# Designing a minibinder against an anti-sigma factor

The target was an anti-sigma factor from Actinomycetes bacterium.

Target sequence: MKTSTSASVDLALPLRKEYAQVLRLAVAGIASRLDFNWEQIEDIKLASEEAFLLVMQKKMDKNIHFNFLLRPDRIAVNVVNAHLGSFNMQSYEQKYSFFILTGLMDKVDVVPRNESYFDLKFVKKLY

Starting binder: SEEEIRRIQEALEVAGDKFARVNAEFNRVEEMHRAARGDRPRSAELQAQLSGLKAQLSGLAVELQRLLRELAAAQ

In silico complex, binder last:
């Protein structure tokens, strides 16, 4: 009999392009704790990197904070308190980043903290 | 350069429009699949369609990400 596994991983990175590689490696390691297949792991990596690039392009924050919540049947990624500015779909970056996230992940939520700062959440289910 | 930026933005619009159309088709077929639960041959056919549409969405997402990286570099 196996108990359910749940874990929380926090990762803070400088918002410079070279740390996107660190993020990709970290996501691969974290997601591999669950039985995701190769395609699912690639989706989580691409979505997480897209969130990194979106926040980096705003040039307002110097660091980005990812929280990864592992549940038996899913991974939830939260980009915590990120400066996204006025969230709207008129920006090429925001529009197409959202397309990528929604196409790769099973759920995407943008939760405002204030006018400029948001929690960006996305979920990949095993099933 | 502004010319390079415009080219990338146009490519984003083309890929984004295709993504939106494929995603809408995926959602439509997904609803049909739920409705066909008791019909195993039909359900299997719809599942095959969903797999193909998902592959297209994943490929378009990769292309969009590449274009967004190019846009960031050009700015």
């Amino acid at each position: 009999m196996k108990t359910s596994t749940s874990a929380s991983v926090d990762l803070a990175l400088p918002l410079r392009k070279e740390y996107a590689q660190v993020l990709r490696l970290a996501v691969a390691g974290i997601a591999s704790r669950l039985d995701f297949n190769w395609e699912q792991i690639e989706d989580i990596k691409l979505a997480s990197e897209e969130a990194f690039l979106l926040v980096m392009q705003k040039k307002m924050d110097k660091n980005i904070h990812f929280n990864f919540l592992l549940r038996p049947d899913r991974i939830a990624v939260n980009v915590v308190n990120a400066h996204l500015g006025s969230f709207n779909m008129q920006s090429y970056e925001q529009k197409y980043s959202f397309f990528i996230l929604t196409g790769l992940m099973d759920k995407v939520d943008v939760v405002p903290r204030n006018e400029s700062y948001f929690d960006l959440k996305f979920v990949k289910k095993l099933y | 350069s502004e010319e390079e930026i415009r080219r990338i933005q146009e490519a984003l619009e083309v890929a984004g429009d295709k993504f939106a159309r494929v995603n809408a088709e995926f959602n439509r077929v997904e609803e049909m699949h739920r409705a066909a639960r008791g019909d195993r041959p039909r359900s299997a056919e719809l599942q095959a369609q969903l797999s193909g549409l998902k592959a297209q969405l994943s490929g378009l997402a990769v292309e969009l990400q590449r274009l967004l990286r190019e846009l960031a570099a050009a700015q």

All structures and effects on binding described here were computed, and none was tested experimentally.

## Step 1: Ala72Gln

Under the Ala72Gln variant, interaction with the target was predicted to be favoured. On the binder's second helix, alanine had rested against target Gln57, whereas the longer, polar glutamine hydrogen-bonded to target Glu93. Binder Leu68 also reached Glu93, and binder Arg69 gained a salt bridge to target Glu50. This became the running best.

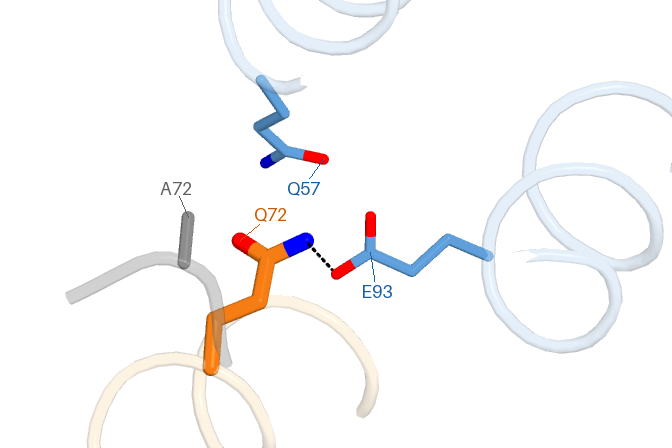
Ala72Gln near target Gln57 and Glu93, with the old side chain gray, the new one orange and target residues blue. Each close-up shows one of several predicted models, with close polar atoms joined by dashes; only those that persist from model to model count as bonds in the text.

## Step 2: Gly16Phe/Arg69Asn

With Gly16Phe/Arg69Asn, the binder was expected to bind far less tightly, and no reliable complex emerged. Gly16, on the first helix, had grazed target Tyr96 and Phe99, perhaps leaving no room for a ring. Asparagine also removed the charge that paired with target Glu50, so either replacement could have been responsible.

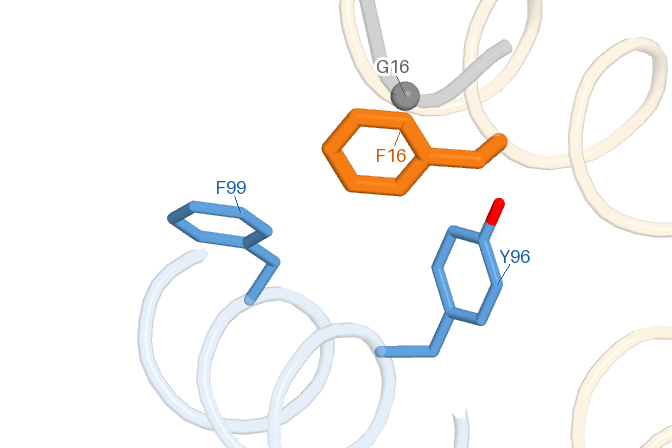
Gly16Phe beside target Tyr96 and Phe99.

## Step 3: Ala61Leu/Arg69Ile

Swapping in Ala61Leu/Arg69Ile left a much weaker predicted binder. Ala61, on the second helix, had nestled against target Ile100, Gly103 and Leu104; leucine lost Ile100. Isoleucine gave up the Glu50 salt bridge and found no lasting partner. Binder Lys54 also lost its hydrogen bonds to the target backbone, suggesting a disturbance beyond the replaced residues.

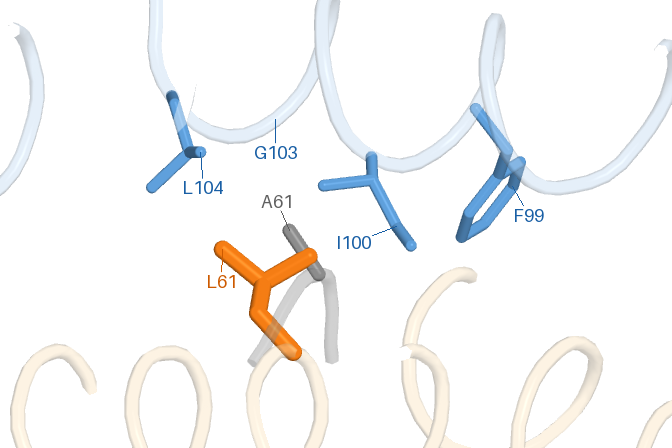
Ala61Leu among target Phe99, Ile100, Gly103 and Leu104.

## Step 4: Leu12Arg/Leu57Ala

What Leu12Arg/Leu57Ala did, basically, was sharply reduce predicted binding, leaving no trustworthy pose. Binder Leu12 had lain against target Tyr92 and Tyr96, while binder Leu57 only brushed target Gly103. Putting a long, charged side chain into that aromatic patch seemed the likelier problem, though the pair was not separated.

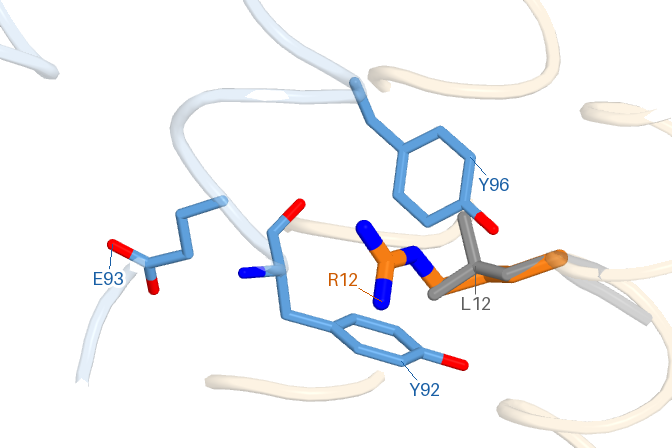
Leu12Arg, laid onto the earlier design's pose, near target Tyr92, Glu93 and Tyr96.

## Step 5: Ala61Val

Per the model, binding after Ala61Val moved neither clearly up nor down relative to the running best. Valine kept target Gly103 and Leu104 but lost Ile100, and binder Lys54 and Ser58 lost hydrogen bonds to the target backbone. Those losses had little apparent cost, and the compact valine was tolerated. Alanine stayed.

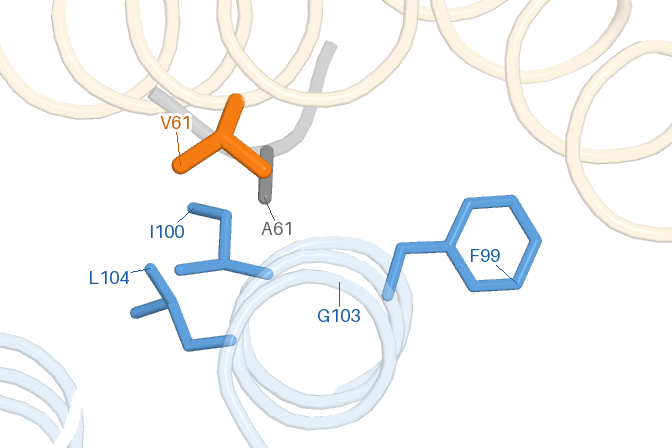
Ala61Val among target Phe99, Ile100, Gly103 and Leu104.

## Step 6: Glu13Phe/Ala61Trp

Glu13Phe/Ala61Trp gave a far worse predicted binder, with no convincing placement on the target. Binder Glu13 had only skimmed target Tyr92 and Tyr96, whereas Ala61 sat close against Ile100, Gly103 and Leu104. Tryptophan probably overfilled that space, although the phenylalanine may have contributed.

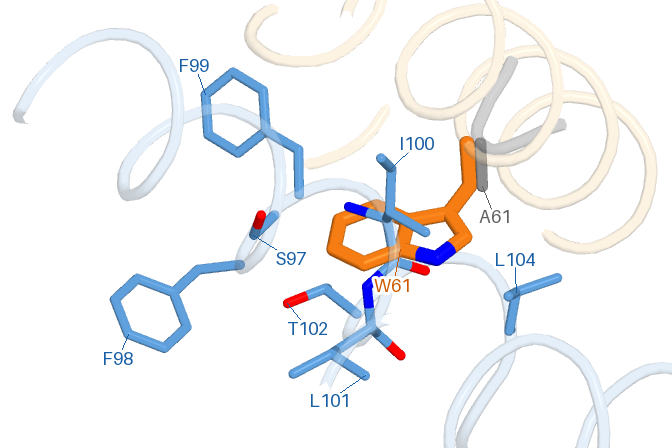
Ala61Trp, laid onto the earlier design's pose, with target Phe99, Ile100, Leu104 and their neighbours.

## Step 7: Gln72Leu

Under the Gln72Leu variant, the modelled interaction was essentially unaffected. Leucine traded the hydrogen bond with target Glu93 for contact with target Gln57. That bond alone was therefore unlikely to explain the gain in step 1, since a nonpolar side chain of similar size served about as well. Glutamine was retained.

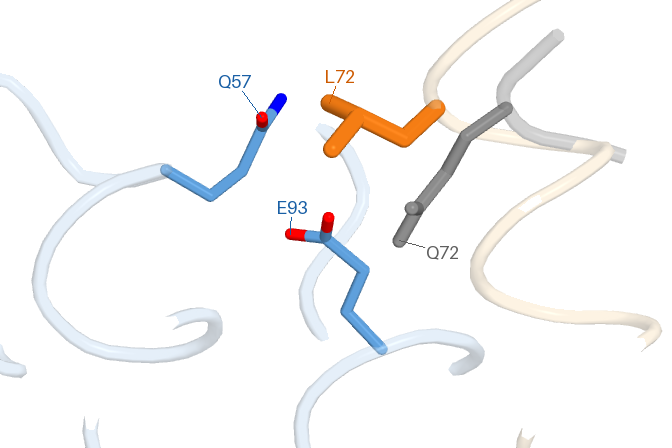
Gln72Leu with target Gln57 and Glu93.

## Step 8: Lys54Tyr

With Lys54Tyr, the binder was expected to bind much less tightly. From the second helix, lysine had hydrogen-bonded to the backbone of target Thr102 and Met105, where a helix ends. Tyrosine bonded instead to target Asp43, Lys124 and the Leu104 backbone. A flexible, positive side chain plausibly suited the carbonyls at this helix end better than a rigid ring.

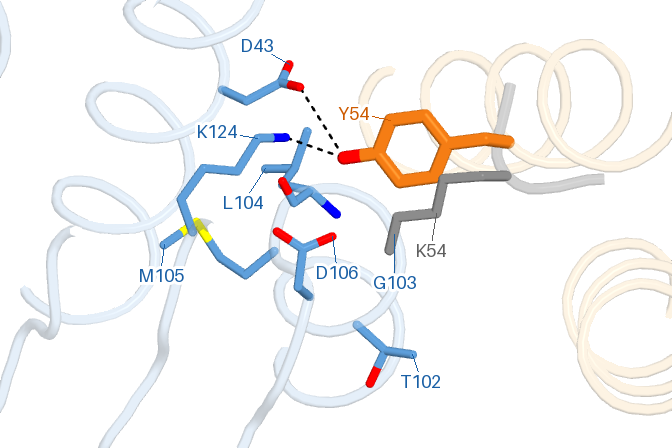
Lys54Tyr with target Asp43, Thr102, Leu104, Met105 and Lys124.

## Step 9: Leu57Asn/Val62Trp

Swapping in Leu57Asn/Val62Trp left an about equally good binder in the prediction. Asparagine, like leucine, hardly met target Gly103. Where valine had brushed target Leu104, tryptophan covered Glu42, Leu46 and Leu104 and hydrogen-bonded to Asp43. Binder Gln65 lost its hydrogen bonds and Leu12 left target Tyr92, possibly cancelling any benefit. Neither replacement was kept.

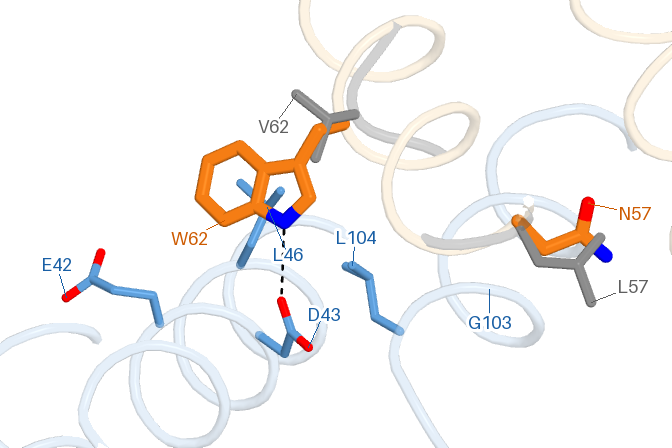
Val62Trp and Leu57Asn near target Glu42, Asp43, Leu46, Gly103 and Leu104.

## Step 10: Asn23Tyr

What Asn23Tyr did was boost predicted binding. On the first helix, asparagine had scarcely reached target Thr102; the larger ring lay against it, probably extending the buried surface. The gain came despite binder Leu68 leaving target Glu93 and Arg69 losing its salt bridge to Glu50. This became the running best.

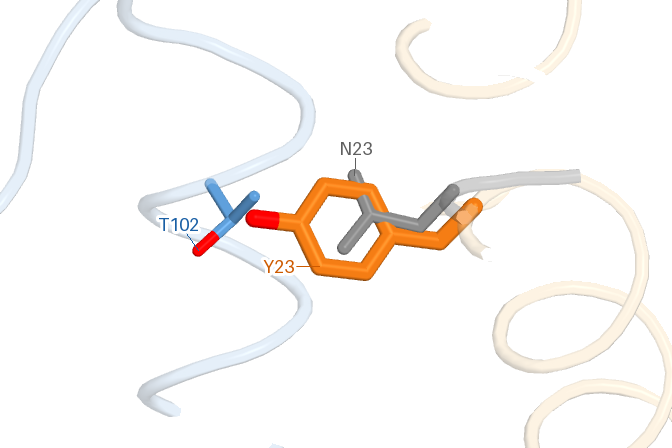
Asn23Tyr beside target Thr102.

## Step 11: Glu13Asp/Gln65Ala

Per the model, binding after Glu13Asp/Gln65Ala moved upward from the running best. Glutamate had only grazed target Tyr96, but the shorter aspartate hydrogen-bonded to Tyr92 and Tyr96 and formed a salt bridge with Lys95. On the second helix, Ala65 kept contact with target Leu46 and Ile100 while shedding glutamine's hydrogen bonds to Glu50 and the Leu46 backbone. Binder Leu68 also settled against target Tyr92 and Glu93. The credit could not be divided, and both replacements joined the running best.

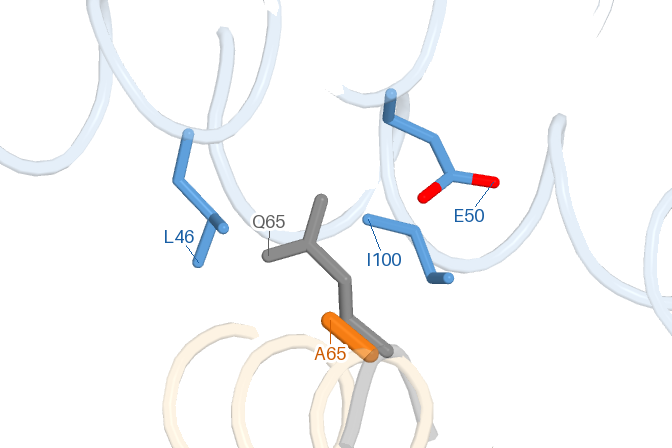
Gln65Ala with target Leu46, Glu50 and Ile100.

## Step 12: Leu12Ala/Leu57Arg

Leu12Ala/Leu57Arg made a worse predicted binder. Alanine still touched target Tyr92 but no longer reached Tyr96, and arginine merely skirted Thr102 and Gly103. Binder Phe19, Tyr23 and Lys54 all let go of Thr102, although Lys54 gained a salt bridge to target Asp106. Either end of the interface could have accounted for the decline.

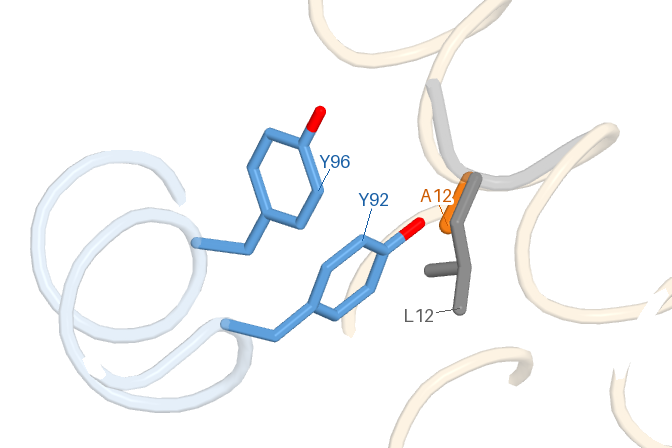
Leu12Ala beside target Tyr92 and Tyr96.

## Step 13: Gly16Val/Leu57Ser

Under the Gly16Val/Leu57Ser variant, the computed interaction was strongly disfavoured. Valine made fuller contact with target Tyr96 and Phe99 than glycine had, while serine remained marginal near Gly103. However, binder Gln9 and Leu12 lost contact with target Tyr92, and Asp13 lost its hydrogen bond to it. Added bulk may have wedged the first helix away, consistent with step 2, though neither step changed Gly16 alone.

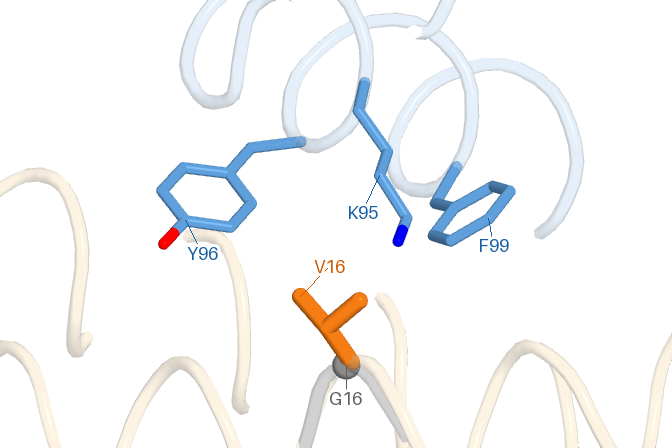
Gly16Val near target Lys95, Tyr96 and Phe99.

## Step 14: Phe19Leu

With Phe19Leu, the binder was expected to bind less tightly. This first-helix ring had covered target Phe99, Thr102 and Gly103, which leucine only brushed. Binder Tyr23 and Lys54 lost Thr102, and Asp13 lost its salt bridge. New contacts from binder Lys54, Leu57 and Ser58 did not compensate, suggesting that the broad aromatic face mattered.

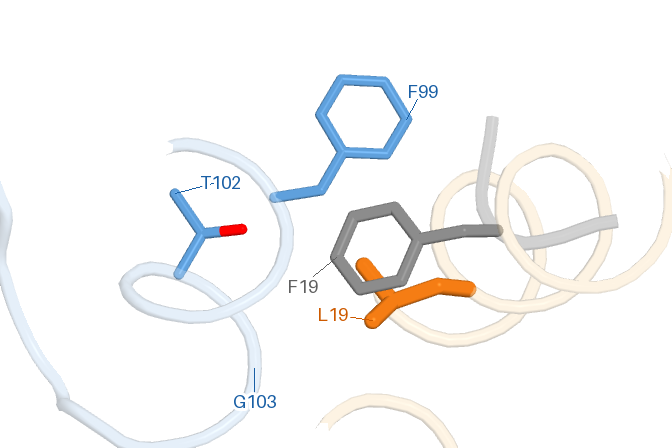
Phe19Leu with target Phe99, Thr102 and Gly103.

## Step 15: Leu64Ile

Swapping in Leu64Ile left a weaker predicted binder. Both side chains, on the second helix, met target Tyr96, Phe99 and Ile100, so the immediate contacts did not explain it. Branching nearer the backbone may have nudged the fit, since binder Asp13 lost its salt bridge to Lys95 and Leu68 left target Tyr92 and Glu93.

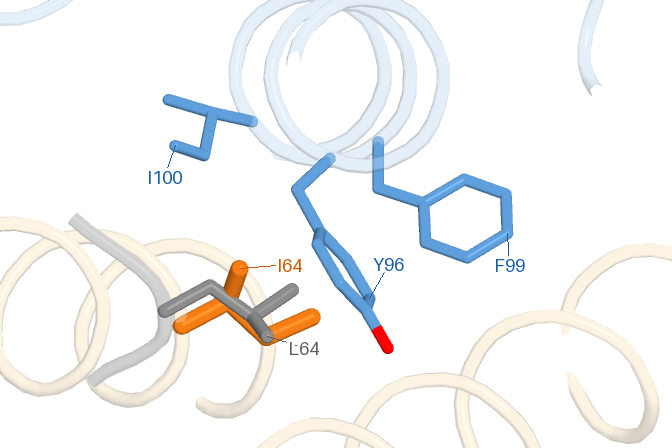
Leu64Ile against target Tyr96, Phe99 and Ile100.

## Step 16: Ser58Thr/Val62Tyr

What Ser58Thr/Val62Tyr did, basically, was leave predicted binding as it was. Both original residues had been marginal at the interface. Threonine hydrogen-bonded to the backbone of target Gly103, while tyrosine bonded to Asp43 and lay against Leu46 and Leu104. As in step 9, extra contacts here brought no clear gain, and the running best stood.

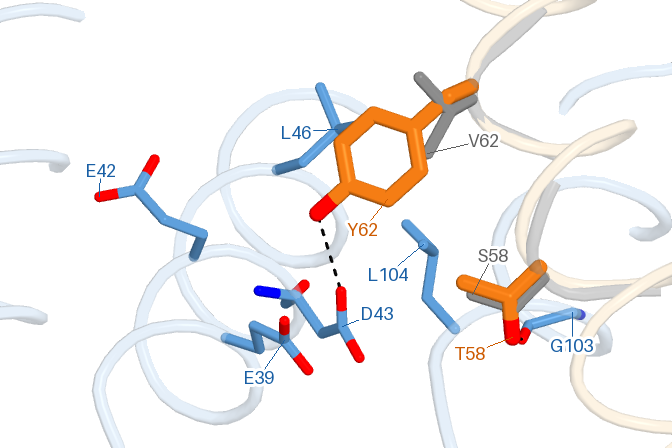
Val62Tyr and Ser58Thr near target Asp43, Leu46, Gly103 and Leu104.

## Step 17: Asp13Asn/Ala61Asn

Per the model, binding after Asp13Asn/Ala61Asn fell far below the running best. Neutral Asn13 kept the hydrogen bonds to target Tyr92 and Tyr96 but lost the Lys95 salt bridge. Polar Asn61 made only glancing contact with the nonpolar patch alanine had occupied, and the binder shifted on the target. Both replacements were plausible causes.

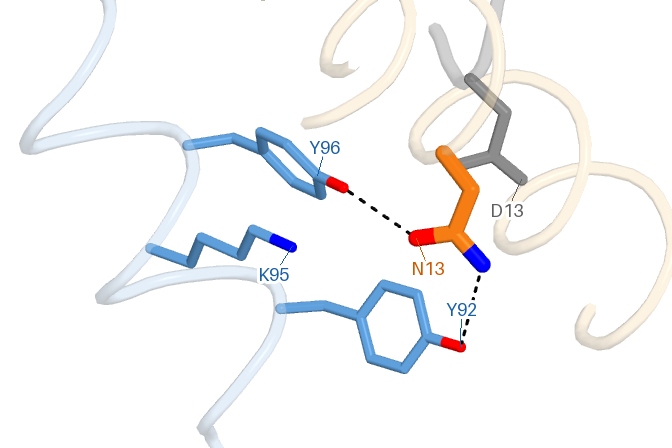
Asp13Asn with target Tyr92, Lys95 and Tyr96.

## Step 18: Leu64Trp

Leu64Trp produced a far worse predicted binder, for which no dependable pose was found. Leucine had fitted among target Tyr96, Phe99 and Ile100, where the large indole probably lacked room. Together with the isoleucine result, this suggested a site that selected for shape as well as hydrophobicity.

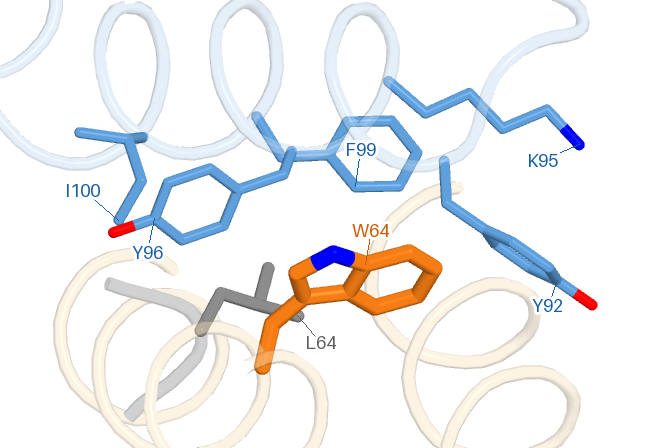
Leu64Trp among target Tyr92, Lys95, Tyr96, Phe99 and Ile100.

## Step 19: Ala61Leu

Under the Ala61Leu variant, the modelled interaction was strongly disfavoured. Leucine again kept target Gly103 and Leu104 but lost Ile100, and binder Phe19, Tyr23 and Lys54 all lost Thr102. Here leucine was damaging without the Arg69 replacement of step 3. Since valine had been tolerated earlier, leucine's extra length probably held the surfaces apart.

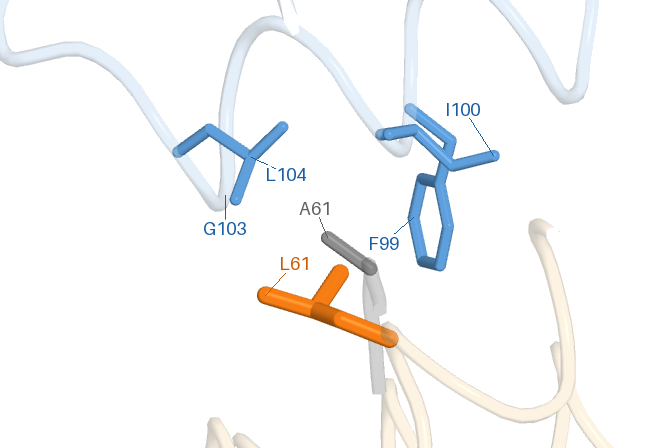
Ala61Leu among target Phe99, Ile100, Gly103 and Leu104.

## What the predictions favour against this target

The best design came from step 11 and carried Glu13Asp/Asn23Tyr/Gln65Ala/Ala72Gln. It was predicted to bind far better than the starting binder, with a confidently modelled interface.

Final binder: SEEEIRRIQEALDVAGDKFARVYAEFNRVEEMHRAARGDRPRSAELQAQLSGLKAQLSGLAVELARLLRELQAAQ

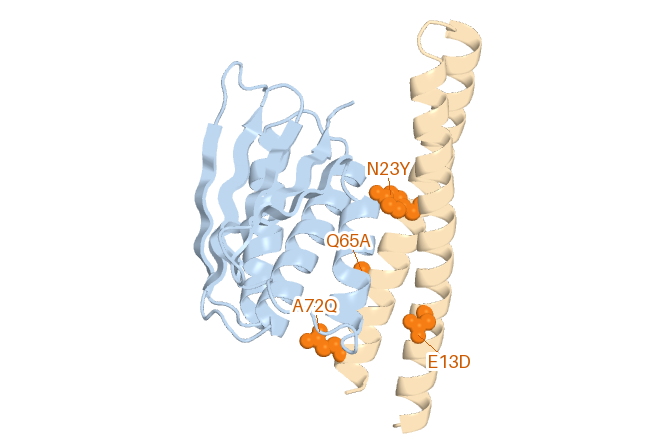
The final complex, with the target pale blue, the binder pale orange and side chains that differ from the start as orange spheres.

The predictions favoured a close, largely nonpolar fit along the target helix from Tyr92 to Leu104. On the binder, that meant leucines at 12 and 64 against target Tyr96, aromatic rings at 19 and 23 over the Phe99–Thr102 region, and alanine or valine at 61 beside Gly103 and Leu104. Small residues at binder positions 16 and 65 also suited this fit, though neither was tested alone.

Around that core, the favoured design placed binder Asp13 by target Tyr92, Lys95 and Tyr96, Lys54 at the backbone of Thr102 and Met105, and Arg69 by Glu49 and Glu50. Binder position 72 did about equally well with glutamine or leucine, and 62 accepted large rings without clear benefit.

The predictions argued against leucine at binder position 61, isoleucine or tryptophan at 64, leucine at 19 and tyrosine at 54. Paired replacements also cast doubt on bulk at 16, asparagine or tryptophan at 61, and loss of Leu12. A new contact was worth little when it unseated others.